# Antibody side-chain swaps against a DUF1150 family protein

The target was a DUF1150 family protein from Gammaproteobacteria, possibly a single domain of it. The site, approached by an antibody Fv, was a patch of loops flanked by helix and strand.

Target sequence: MHTIEMALNMLRIGHLIECEIVPSDKKAGAYNVVTIAQQGQGGDRYLVTDDAGRVIECSTSYAKSVATRIGFQDAQIKTTS

Starting Fv: VH: EVQLVESGGGLVQPGKSLKLSCEASGFTFSFYVMHWVRQAPGRGLESVAYISQDGSEKKYADAVKGRFTVSRDNAKNLLFLQMNILKSEDTAMYYCARAKRYSIYWGQGTMVTVSS VL: DIQMTQSPSSLPASLGDRVTINCQASQDIENYLNWYQQKPGKAPKLLIYYADKLADGVPSRFSGSGSGRDSSFTISSLESEDIGSYYCQQYHDTLPTFGPGTKLEIK

Predicted structure:
Amino acid sequence: MHTIEMALNMLRIGHLIECEIVPSDKKAGAYNVVTIAQQGQGGDRYLVTDDAGRVIECSTSYAKSVATRIGFQDAQIKTTS
Amino acid sequence: EVQLVESGGGLVQPGKSLKLSCEASGFTFSFYVMHWVRQAPGRGLESVAYISQDGSEKKYADAVKGRFTVSRDNAKNLLFLQMNILKSEDTAMYYCARAKRYSIYWGQGTMVTVSS
Amino acid sequence: DIQMTQSPSSLPASLGDRVTINCQASQDIENYLNWYQQKPGKAPKLLIYYADKLADGVPSRFSGSGSGRDSSFTISSLESEDIGSYYCQQYHDTLPTFGPGTKLEIK
Repeated sequence: MHTIEMALNMLRIGHLIECEIVPSDKKAGAYNVVTIAQQGQGGDRYLVTDDAGRVIECSTSYAKSVATRIGFQDAQIKTTS
Repeated sequence: EVQLVESGGGLVQPGKSLKLSCEASGFTFSFYVMHWVRQAPGRGLESVAYISQDGSEKKYADAVKGRFTVSRDNAKNLLFLQMNILKSEDTAMYYCARAKRYSIYWGQGTMVTVSS
Repeated sequence: DIQMTQSPSSLPASLGDRVTINCQASQDIENYLNWYQQKPGKAPKLLIYYADKLADGVPSRFSGSGSGRDSSFTISSLESEDIGSYYCQQYHDTLPTFGPGTKLEIK
């Protein structure tokens, strides 16, 4: 798991390539923000947390704003229903 | 098959200019930050320039600031390094590099020799 | 620029030795530090990221520690394949900088 600040730094140094907005397993109707490191190794995915380390559970629109704050471009963001 | 192919190196006199190119293939180029890194003969690695994914942010080593300009063309999968006012201490192998969390993908490099 | 230093610059060692390489930054870089191995004529290979995290597929004999300005890299039991040059690299700034390198030679 990574805070927004850590995800931003990881994206700026090139460790992250994509961001997914996925349904939350824990809260019906809510979404998580997931950052993805690319390569042939599956499972390189990180849940995004707030500054307190709490996993973000939110609407898709808020989740997209978080992804944009991290620095992902629209082409890098996928929303999964 | 990630590939990075540098070109444009050569022998130049001090005070002259040279433009390096790097052609990227095998990955979505616009998703990655890119670097230029150099290694002088018998010396260690030195970061030269950084450019963000969309080209909006650029950083340079102090030794090249004001003389070198990094740029990219995401539509053509090209990374560039414009090197002006070359000095003998700029003599090095220049690498185009894509940094990832678990690896750096490097090209084979292009040699720049600055000598009178 | 954040200046990085390494010690020692050259390290002759015997197989099975515990090897330690030190790295210092000119300012606080928190845990934003990597360690790379470079074989002659090859691109560098990432061994350690975030100061103490082992990269995937890297043998557990490699480790890193430290934060702030001082970091170290250790090989617990040197193997013949470990010959090469080792670099620390800060990535606290968007322009990463490398240490000058440590050349590891096996006697």

All structures and binding outcomes here came from computational prediction, with nothing measured in an assay. Numbering runs sequentially along each chain rather than following an antibody scheme. Each variant was compared with the parent sequence, meaning the best design up to that point.

## Light-chain Y91H

Light-chain Tyr91, in CDR-L3, rested against the target's Ile13 and His15. Swapping it for histidine strengthened predicted binding, and the variant became the parent sequence. His91 hydrogen-bonded to the Ile13 backbone and to His15. Heavy-chain Arg101 gained a backbone hydrogen bond with target Gly14, while heavy-chain Tyr102 left Asp44. A smaller ring may have fitted this loop more comfortably.

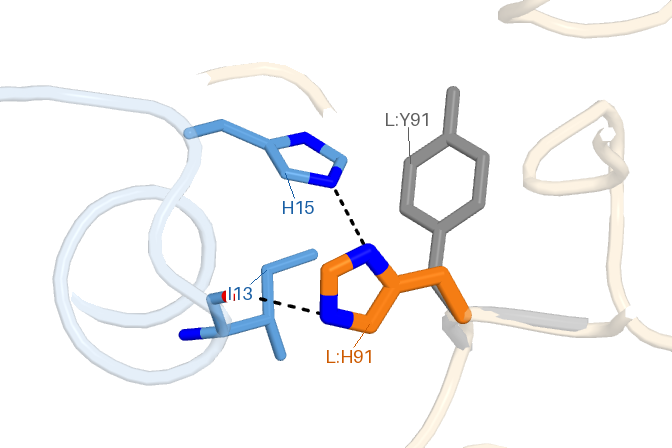
Light-chain Y91H by target Ile13 and His15, with the old binder overlaid on the new pose, the old side chain gray, the new one orange and target residues blue. Each close-up shows one of several predicted models, with close polar atoms joined by dashes; the text goes by what most predictions agree on, which may be fewer bonds.

## Heavy-chain F31M/Y50F, light-chain D56E/T94V

Heavy-chain Phe31 lay against target Glu18, Ala75 and Gln76, and heavy-chain Tyr50 hydrogen-bonded to the Arg12 backbone. Light-chain Thr94 touched Arg12, while Asp56 had no consistent contact. Predicted binding was much weaker, with no reliable pose. Losing the Phe31 ring or the Tyr50 hydroxyl could have mattered, but the swaps could not be separated.

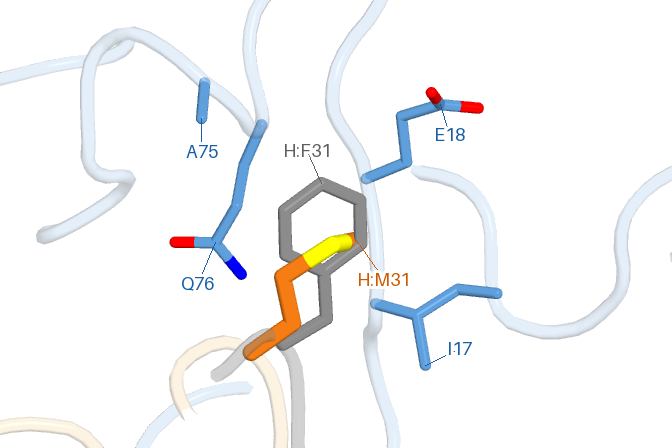
Heavy-chain F31M with target Ile17, Glu18, Ala75 and Gln76.

## Heavy-chain V33D/Y102M, light-chain Y50R/D56F

Heavy-chain Val33 sat against target Gly14, and light-chain Tyr50 both contacted and hydrogen-bonded to His15. Heavy-chain Tyr102 and light-chain Asp56 had no steady partners. The variant had far weaker predicted binding and could not be placed with confidence. Burying a charge against Gly14, or removing the tyrosine beside His15, may have been responsible.

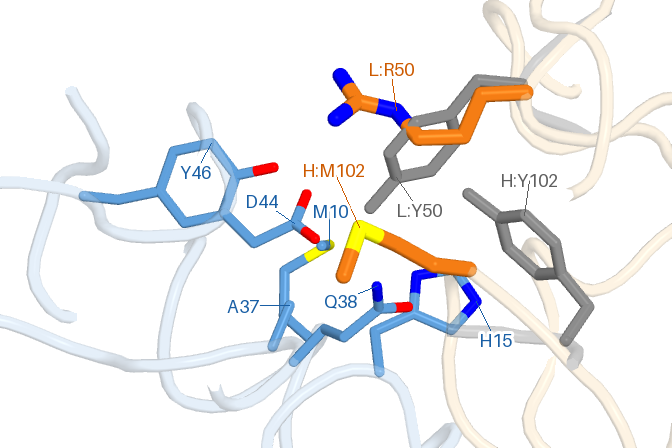
Heavy-chain Y102M and light-chain Y50R, overlaid on the earlier pose, near target His15, Ala37, Gln38 and Asp44.

## Heavy-chain Q53H

In CDR-H2, heavy-chain Gln53 leaned on target Leu11 and hydrogen-bonded to its backbone. With histidine there, predicted binding was weaker. His53 touched Leu11 and Gln73 and hydrogen-bonded to Gln76, but the Leu11 backbone bond was gone. So were the bonds from heavy-chain Ser30 to Gln73 and Arg101 to Gly14. The rigid ring probably could not reproduce glutamine's geometry.

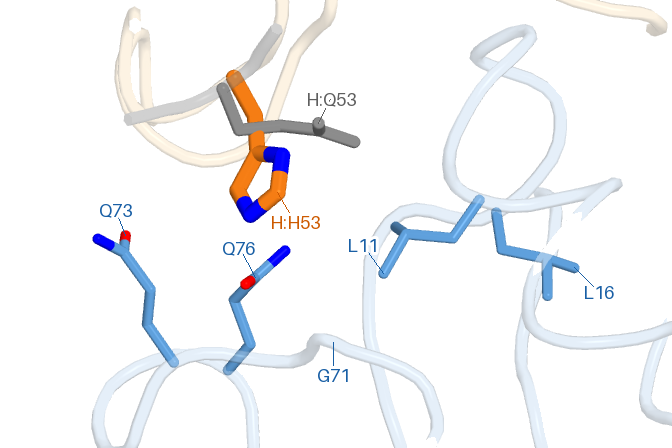
Heavy-chain Q53H with target Leu11, Gln73 and Gln76.

## Heavy-chain F31L, light-chain Y50F/D93R

Heavy-chain Phe31 covered target Glu18, Ala75 and Gln76, light-chain Tyr50 hydrogen-bonded to His15, and light-chain Asp93 grazed Ile13. Predicted binding became much weaker, leaving no trustworthy pose. Leucine lacks the broad aromatic face, and phenylalanine lacks tyrosine's hydroxyl. Either loss, or the charge reversal, might have contributed.

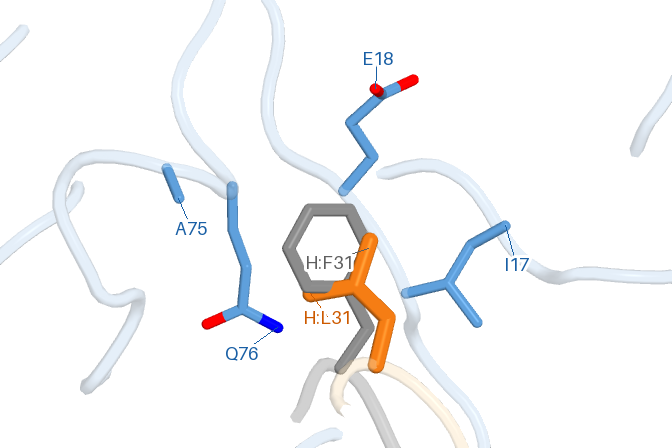
Heavy-chain F31L beside target Ile17, Glu18, Ala75 and Gln76.

## Heavy-chain Q53S

This swap put serine in place of heavy-chain Gln53, the partner of the target's Leu11 backbone. Predicted binding was far weaker, and the model settled on no dependable pose. Serine was probably too short to reach Leu11. Together with the histidine result, this suggested that polarity alone was insufficient without glutamine's reach and shape.

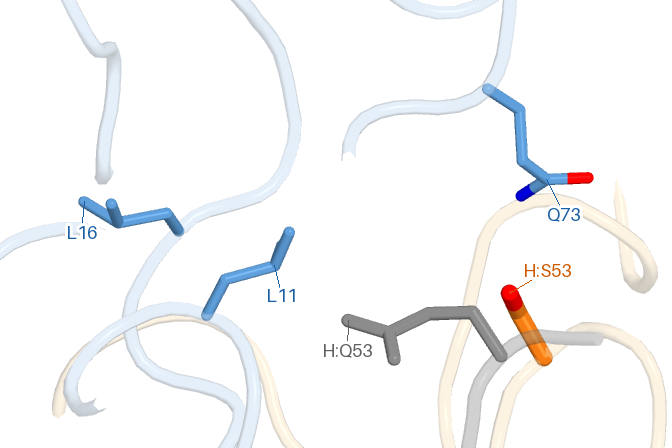
Heavy-chain Q53S, overlaid on the earlier pose, with target Leu11, Leu16 and Gln73.

## Light-chain H91F

Light-chain His91 hydrogen-bonded to target His15 and the Ile13 backbone. Phenylalanine left predicted binding essentially unchanged, so the parent sequence stayed. Phe91 only brushed Ile13, and heavy-chain Lys100 lost contact with Gln38. The histidine's hydrogen bonds therefore seemed dispensable, and its earlier advantage may have come from shedding tyrosine's protruding hydroxyl.

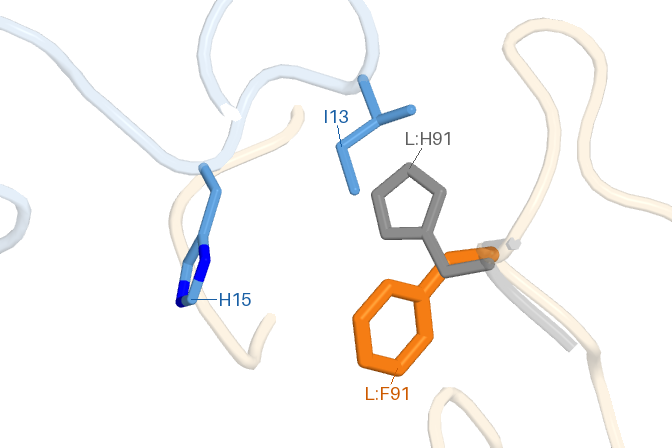
Light-chain H91F next to target Ile13 and His15.

## Heavy-chain K58T/K100E/R101K

In heavy-chain CDR-H3, Lys100 touched target Gln38, while Arg101 contacted Ala37, salt-bridged to Asp44 and shared a backbone hydrogen bond with Gly14. Heavy-chain Lys58 had no stable contact. Predicted binding was much stronger, and all three swaps were carried forward.

Lys101 kept the Asp44 salt bridge, lay against His15 and Ala37, and hydrogen-bonded to Tyr46. Heavy-chain Tyr102 regained Asp44. Glu100 only skimmed the target, and Thr58 stayed clear. Lysine's compact tip may have suited the space between Asp44 and Tyr46, though no swap could be credited alone.

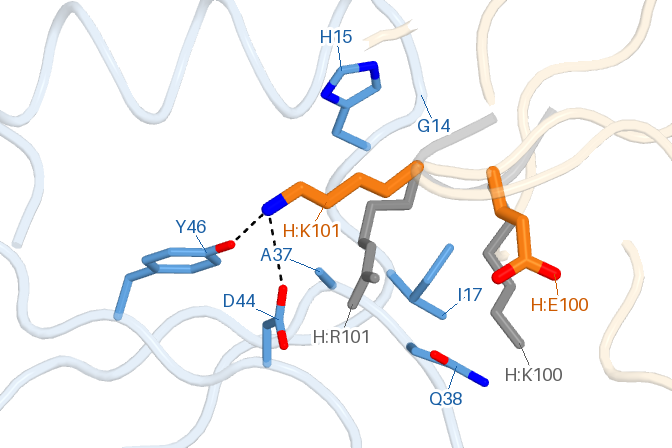
Heavy-chain K100E/R101K among target His15, Ala37, Gln38, Asp44 and Tyr46.

## Heavy-chain Y50R/D54N/E57G

Heavy-chain Tyr50 hydrogen-bonded to the backbone of target Arg12, Glu57 salt-bridged to its side chain, and Asp54 lightly touched Gln73. The result was far weaker predicted binding, without a credible pose. Removing the acid and adding a positive charge near Arg12 plausibly turned attraction into repulsion.

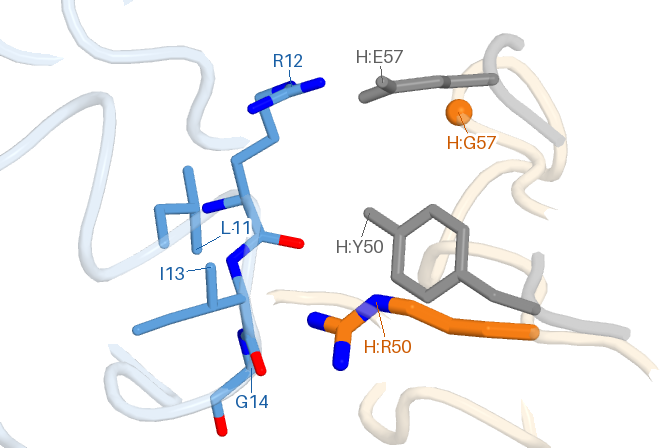
Heavy-chain Y50R/E57G, overlaid on the earlier pose, near target Leu11, Arg12, Ile13 and Gly14.

## Heavy-chain S30E

Heavy-chain Ser30, in CDR-H1, hydrogen-bonded through its backbone to target Gln73. Glutamate weakened predicted binding. Glu30 merely grazed Ala75 and lost the Gln73 bond, although heavy-chain Tyr50 gained contact with Arg12. Because the lost bond involved the backbone, the larger, charged side chain may have nudged the loop out of position.

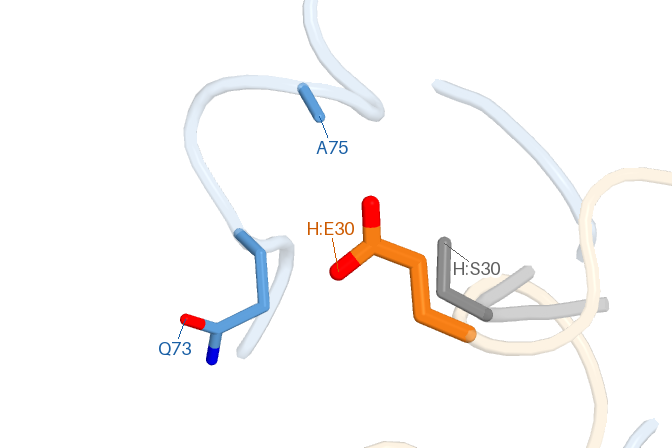
Heavy-chain S30E with target Gln73 and Ala75.

## Light-chain T94V

Light-chain Thr94, in CDR-L3, rested on target Arg12. Valine gave stronger predicted binding and joined the parent sequence. Val94 touched both Arg12 and Ile13, while heavy-chain Tyr102 lost some contact with Asp44. Exchanging a hydroxyl for a methyl likely suited Ile13 and the aliphatic stem of Arg12. The same swap had appeared in an earlier, much weaker combination, which showed how companions can hide a useful change.

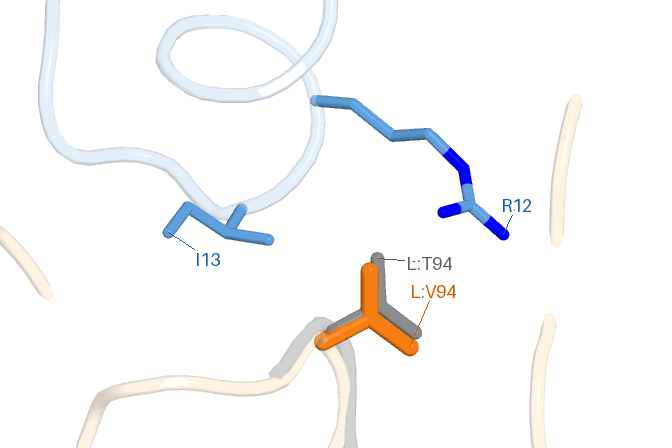
Light-chain T94V against target Arg12 and Ile13.

## Heavy-chain F31S/K101L, light-chain H91W

Heavy-chain Phe31 now spanned target Ile17, Glu18, Gln39, Ala75 and Gln76. Heavy-chain Lys101 bonded to Asp44 and Tyr46, and light-chain His91 lay against His15. Predicted binding was much weaker, and no convincing pose emerged. The variant removed a broad ring and a salt bridge while adding bulk beside His15, any of which could have hurt.

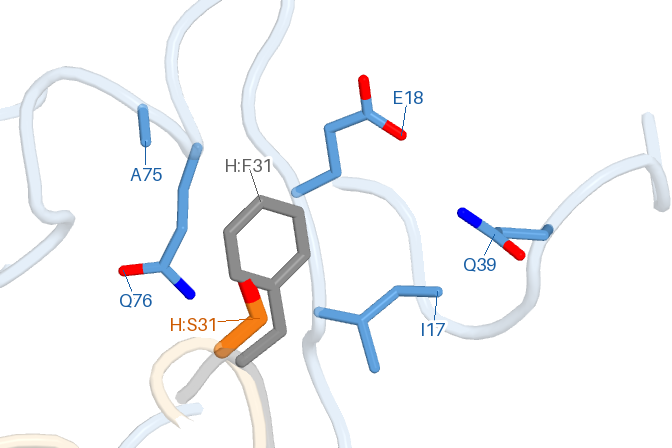
Heavy-chain F31S with target Ile17, Glu18, Gln39, Ala75 and Gln76.

## Heavy-chain F31Y/V33T/E100Y

Heavy-chain Phe31 covered the patch around target Ile17 and Ala75, Val33 met Gly14, and Glu100 skimmed Gly14 and Ala37. These swaps made predicted binding far weaker, with the pose uncertain. Added hydroxyls at the first two positions might have been buried without partners, or Tyr100 might have crowded CDR-H3.

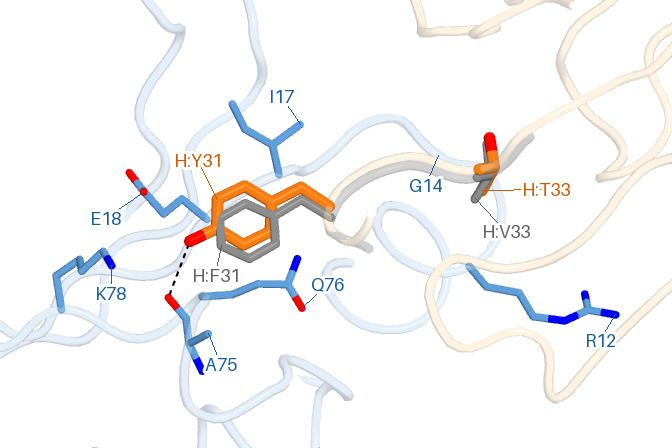
Heavy-chain F31Y/V33T near target Gly14, Ile17, Glu18, Ala75 and Gln76.

## Heavy-chain Y32F

Heavy-chain Tyr32 sat on target Ile17 and hydrogen-bonded to Gln39. Without the hydroxyl, predicted binding was weaker. Phe32 kept Ile17 but lost the Gln39 bond, and heavy-chain Phe31 also left Gln39. Heavy-chain Tyr102 settled against Asp44 but gave up Ala37 and its bond to the Asp44 backbone. The hydroxyl probably helped hold the antibody against this target loop.

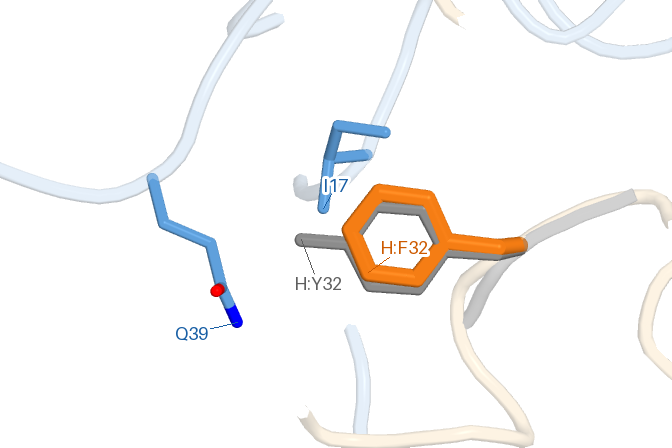
Heavy-chain Y32F with target Ile17 and Gln39.

## Heavy-chain Y32K/K101R/Y102L, light-chain V94M

Heavy-chain Tyr32 engaged target Ile17 and Gln39, and Lys101 bonded to Asp44 and Tyr46. Heavy-chain Tyr102 contacted Ala37, Gln38 and Gly43 and hydrogen-bonded to Asp44. Light-chain Val94 touched Arg12 and Ile13. Predicted binding came out much weaker.

Lys32 and Leu102 barely reached the target, Arg101 kept only Asp44, and Met94 kept only Arg12. Heavy-chain Phe31 lost Ile17, Glu18 and Gln39, although light-chain His91 regained the Ile13 backbone. The damage was probably cumulative.

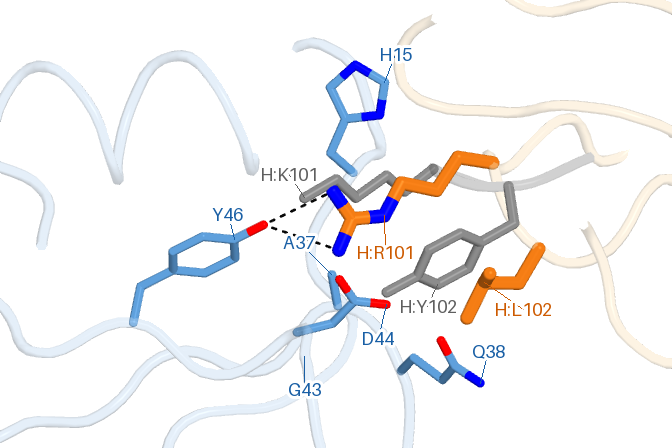
Heavy-chain K101R/Y102L near target His15, Ala37, Gln38, Asp44 and Tyr46.

## Heavy-chain S103G, light-chain E30S/K53R/P96V

None of heavy-chain Ser103 or light-chain Glu30, Lys53 and Pro96 touched the target consistently. Predicted binding grew stronger, and this variant became the parent sequence.

Of the new residues, only Arg53, in CDR-L2, made steady contact, salt-bridging to target Asp44. Elsewhere, heavy-chain Thr28 hydrogen-bonded to Gln39, light-chain Tyr32 met Met10, and light-chain His91 bonded to the Ile13 backbone. Arginine's longer reach was a plausible contributor, but the other swaps may have helped by reshaping the loops.

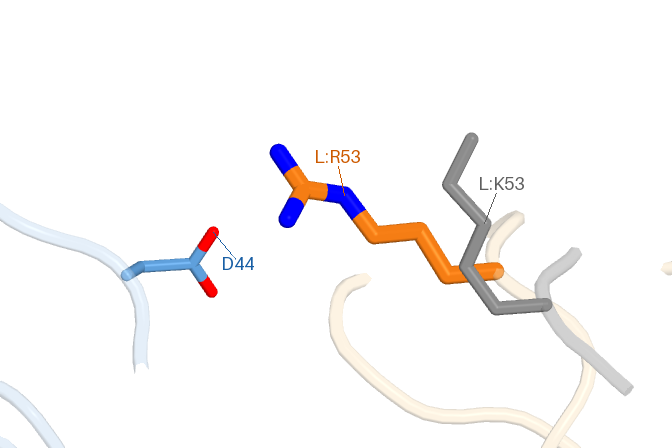
Light-chain K53R with target Asp44.

## Heavy-chain Y32D

Aspartate replaced heavy-chain Tyr32, which lay on target Ile17 and hydrogen-bonded to Gln39. Predicted binding was far weaker, and the complex could not be modelled reliably. A short acid probably could neither cover Ile17 nor reach Gln39. Since phenylalanine had cost less, both ring and hydroxyl appeared to matter.

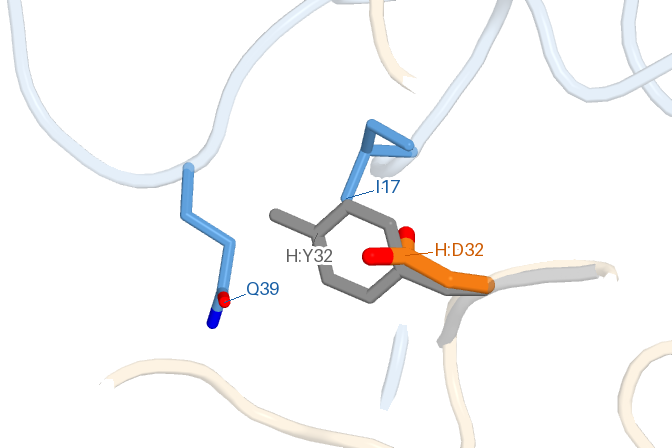
Heavy-chain Y32D, overlaid on the earlier pose, with target Ile17 and Gln39.

## The resulting design and the target's preferences

The best design carried heavy-chain K58T/K100E/R101K/S103G and light-chain E30S/K53R/Y91H/T94V/P96V. Its predicted binding was much stronger than the starting Fv's, with a confidently modelled interface.

Final Fv: VH: EVQLVESGGGLVQPGKSLKLSCEASGFTFSFYVMHWVRQAPGRGLESVAYISQDGSETKYADAVKGRFTVSRDNAKNLLFLQMNILKSEDTAMYYCARAEKYGIYWGQGTMVTVSS VL: DIQMTQSPSSLPASLGDRVTINCQASQDISNYLNWYQQKPGKAPKLLIYYADRLADGVPSRFSGSGSGRDSSFTISSLESEDIGSYYCQQHHDVLVTFGPGTKLEIK

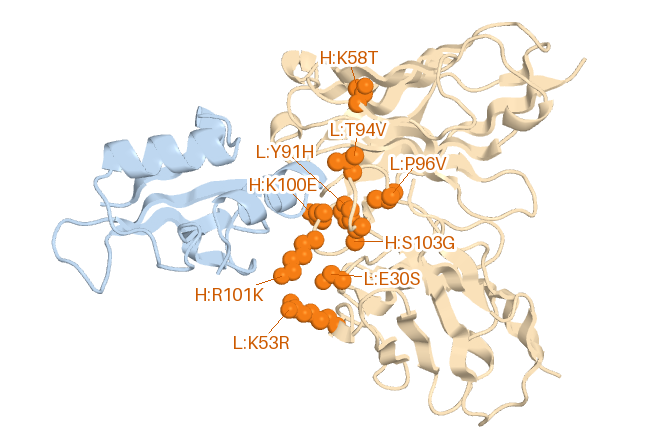
The final complex, with the target pale blue, the binder pale orange and side chains that differ from the start as orange spheres.

Single swaps gave the clearest evidence. The predictions favored heavy-chain Tyr32 for target Ile17 and Gln39, heavy-chain Gln53 for the Leu11 backbone, and a small heavy-chain Ser30 beside Gln73. On the light chain, they favored nonpolar Val94 against Arg12 and Ile13, and histidine or phenylalanine over tyrosine at position 91.

Grouped swaps gave more tentative support for positive charges at target Asp44, from heavy-chain Lys101 and light-chain Arg53, with heavy-chain Tyr102 alongside. They also pointed to keeping heavy-chain Tyr50 and acidic Glu57 at Arg12, heavy-chain Phe31 over Ile17 and Ala75, heavy-chain Val33 against Gly14, and light-chain Tyr50 at His15.

The predictions disfavored shortening heavy-chain Gln53, putting acids at heavy-chain positions 30 or 32, and replacing several established contact residues at once, even with chemically similar ones.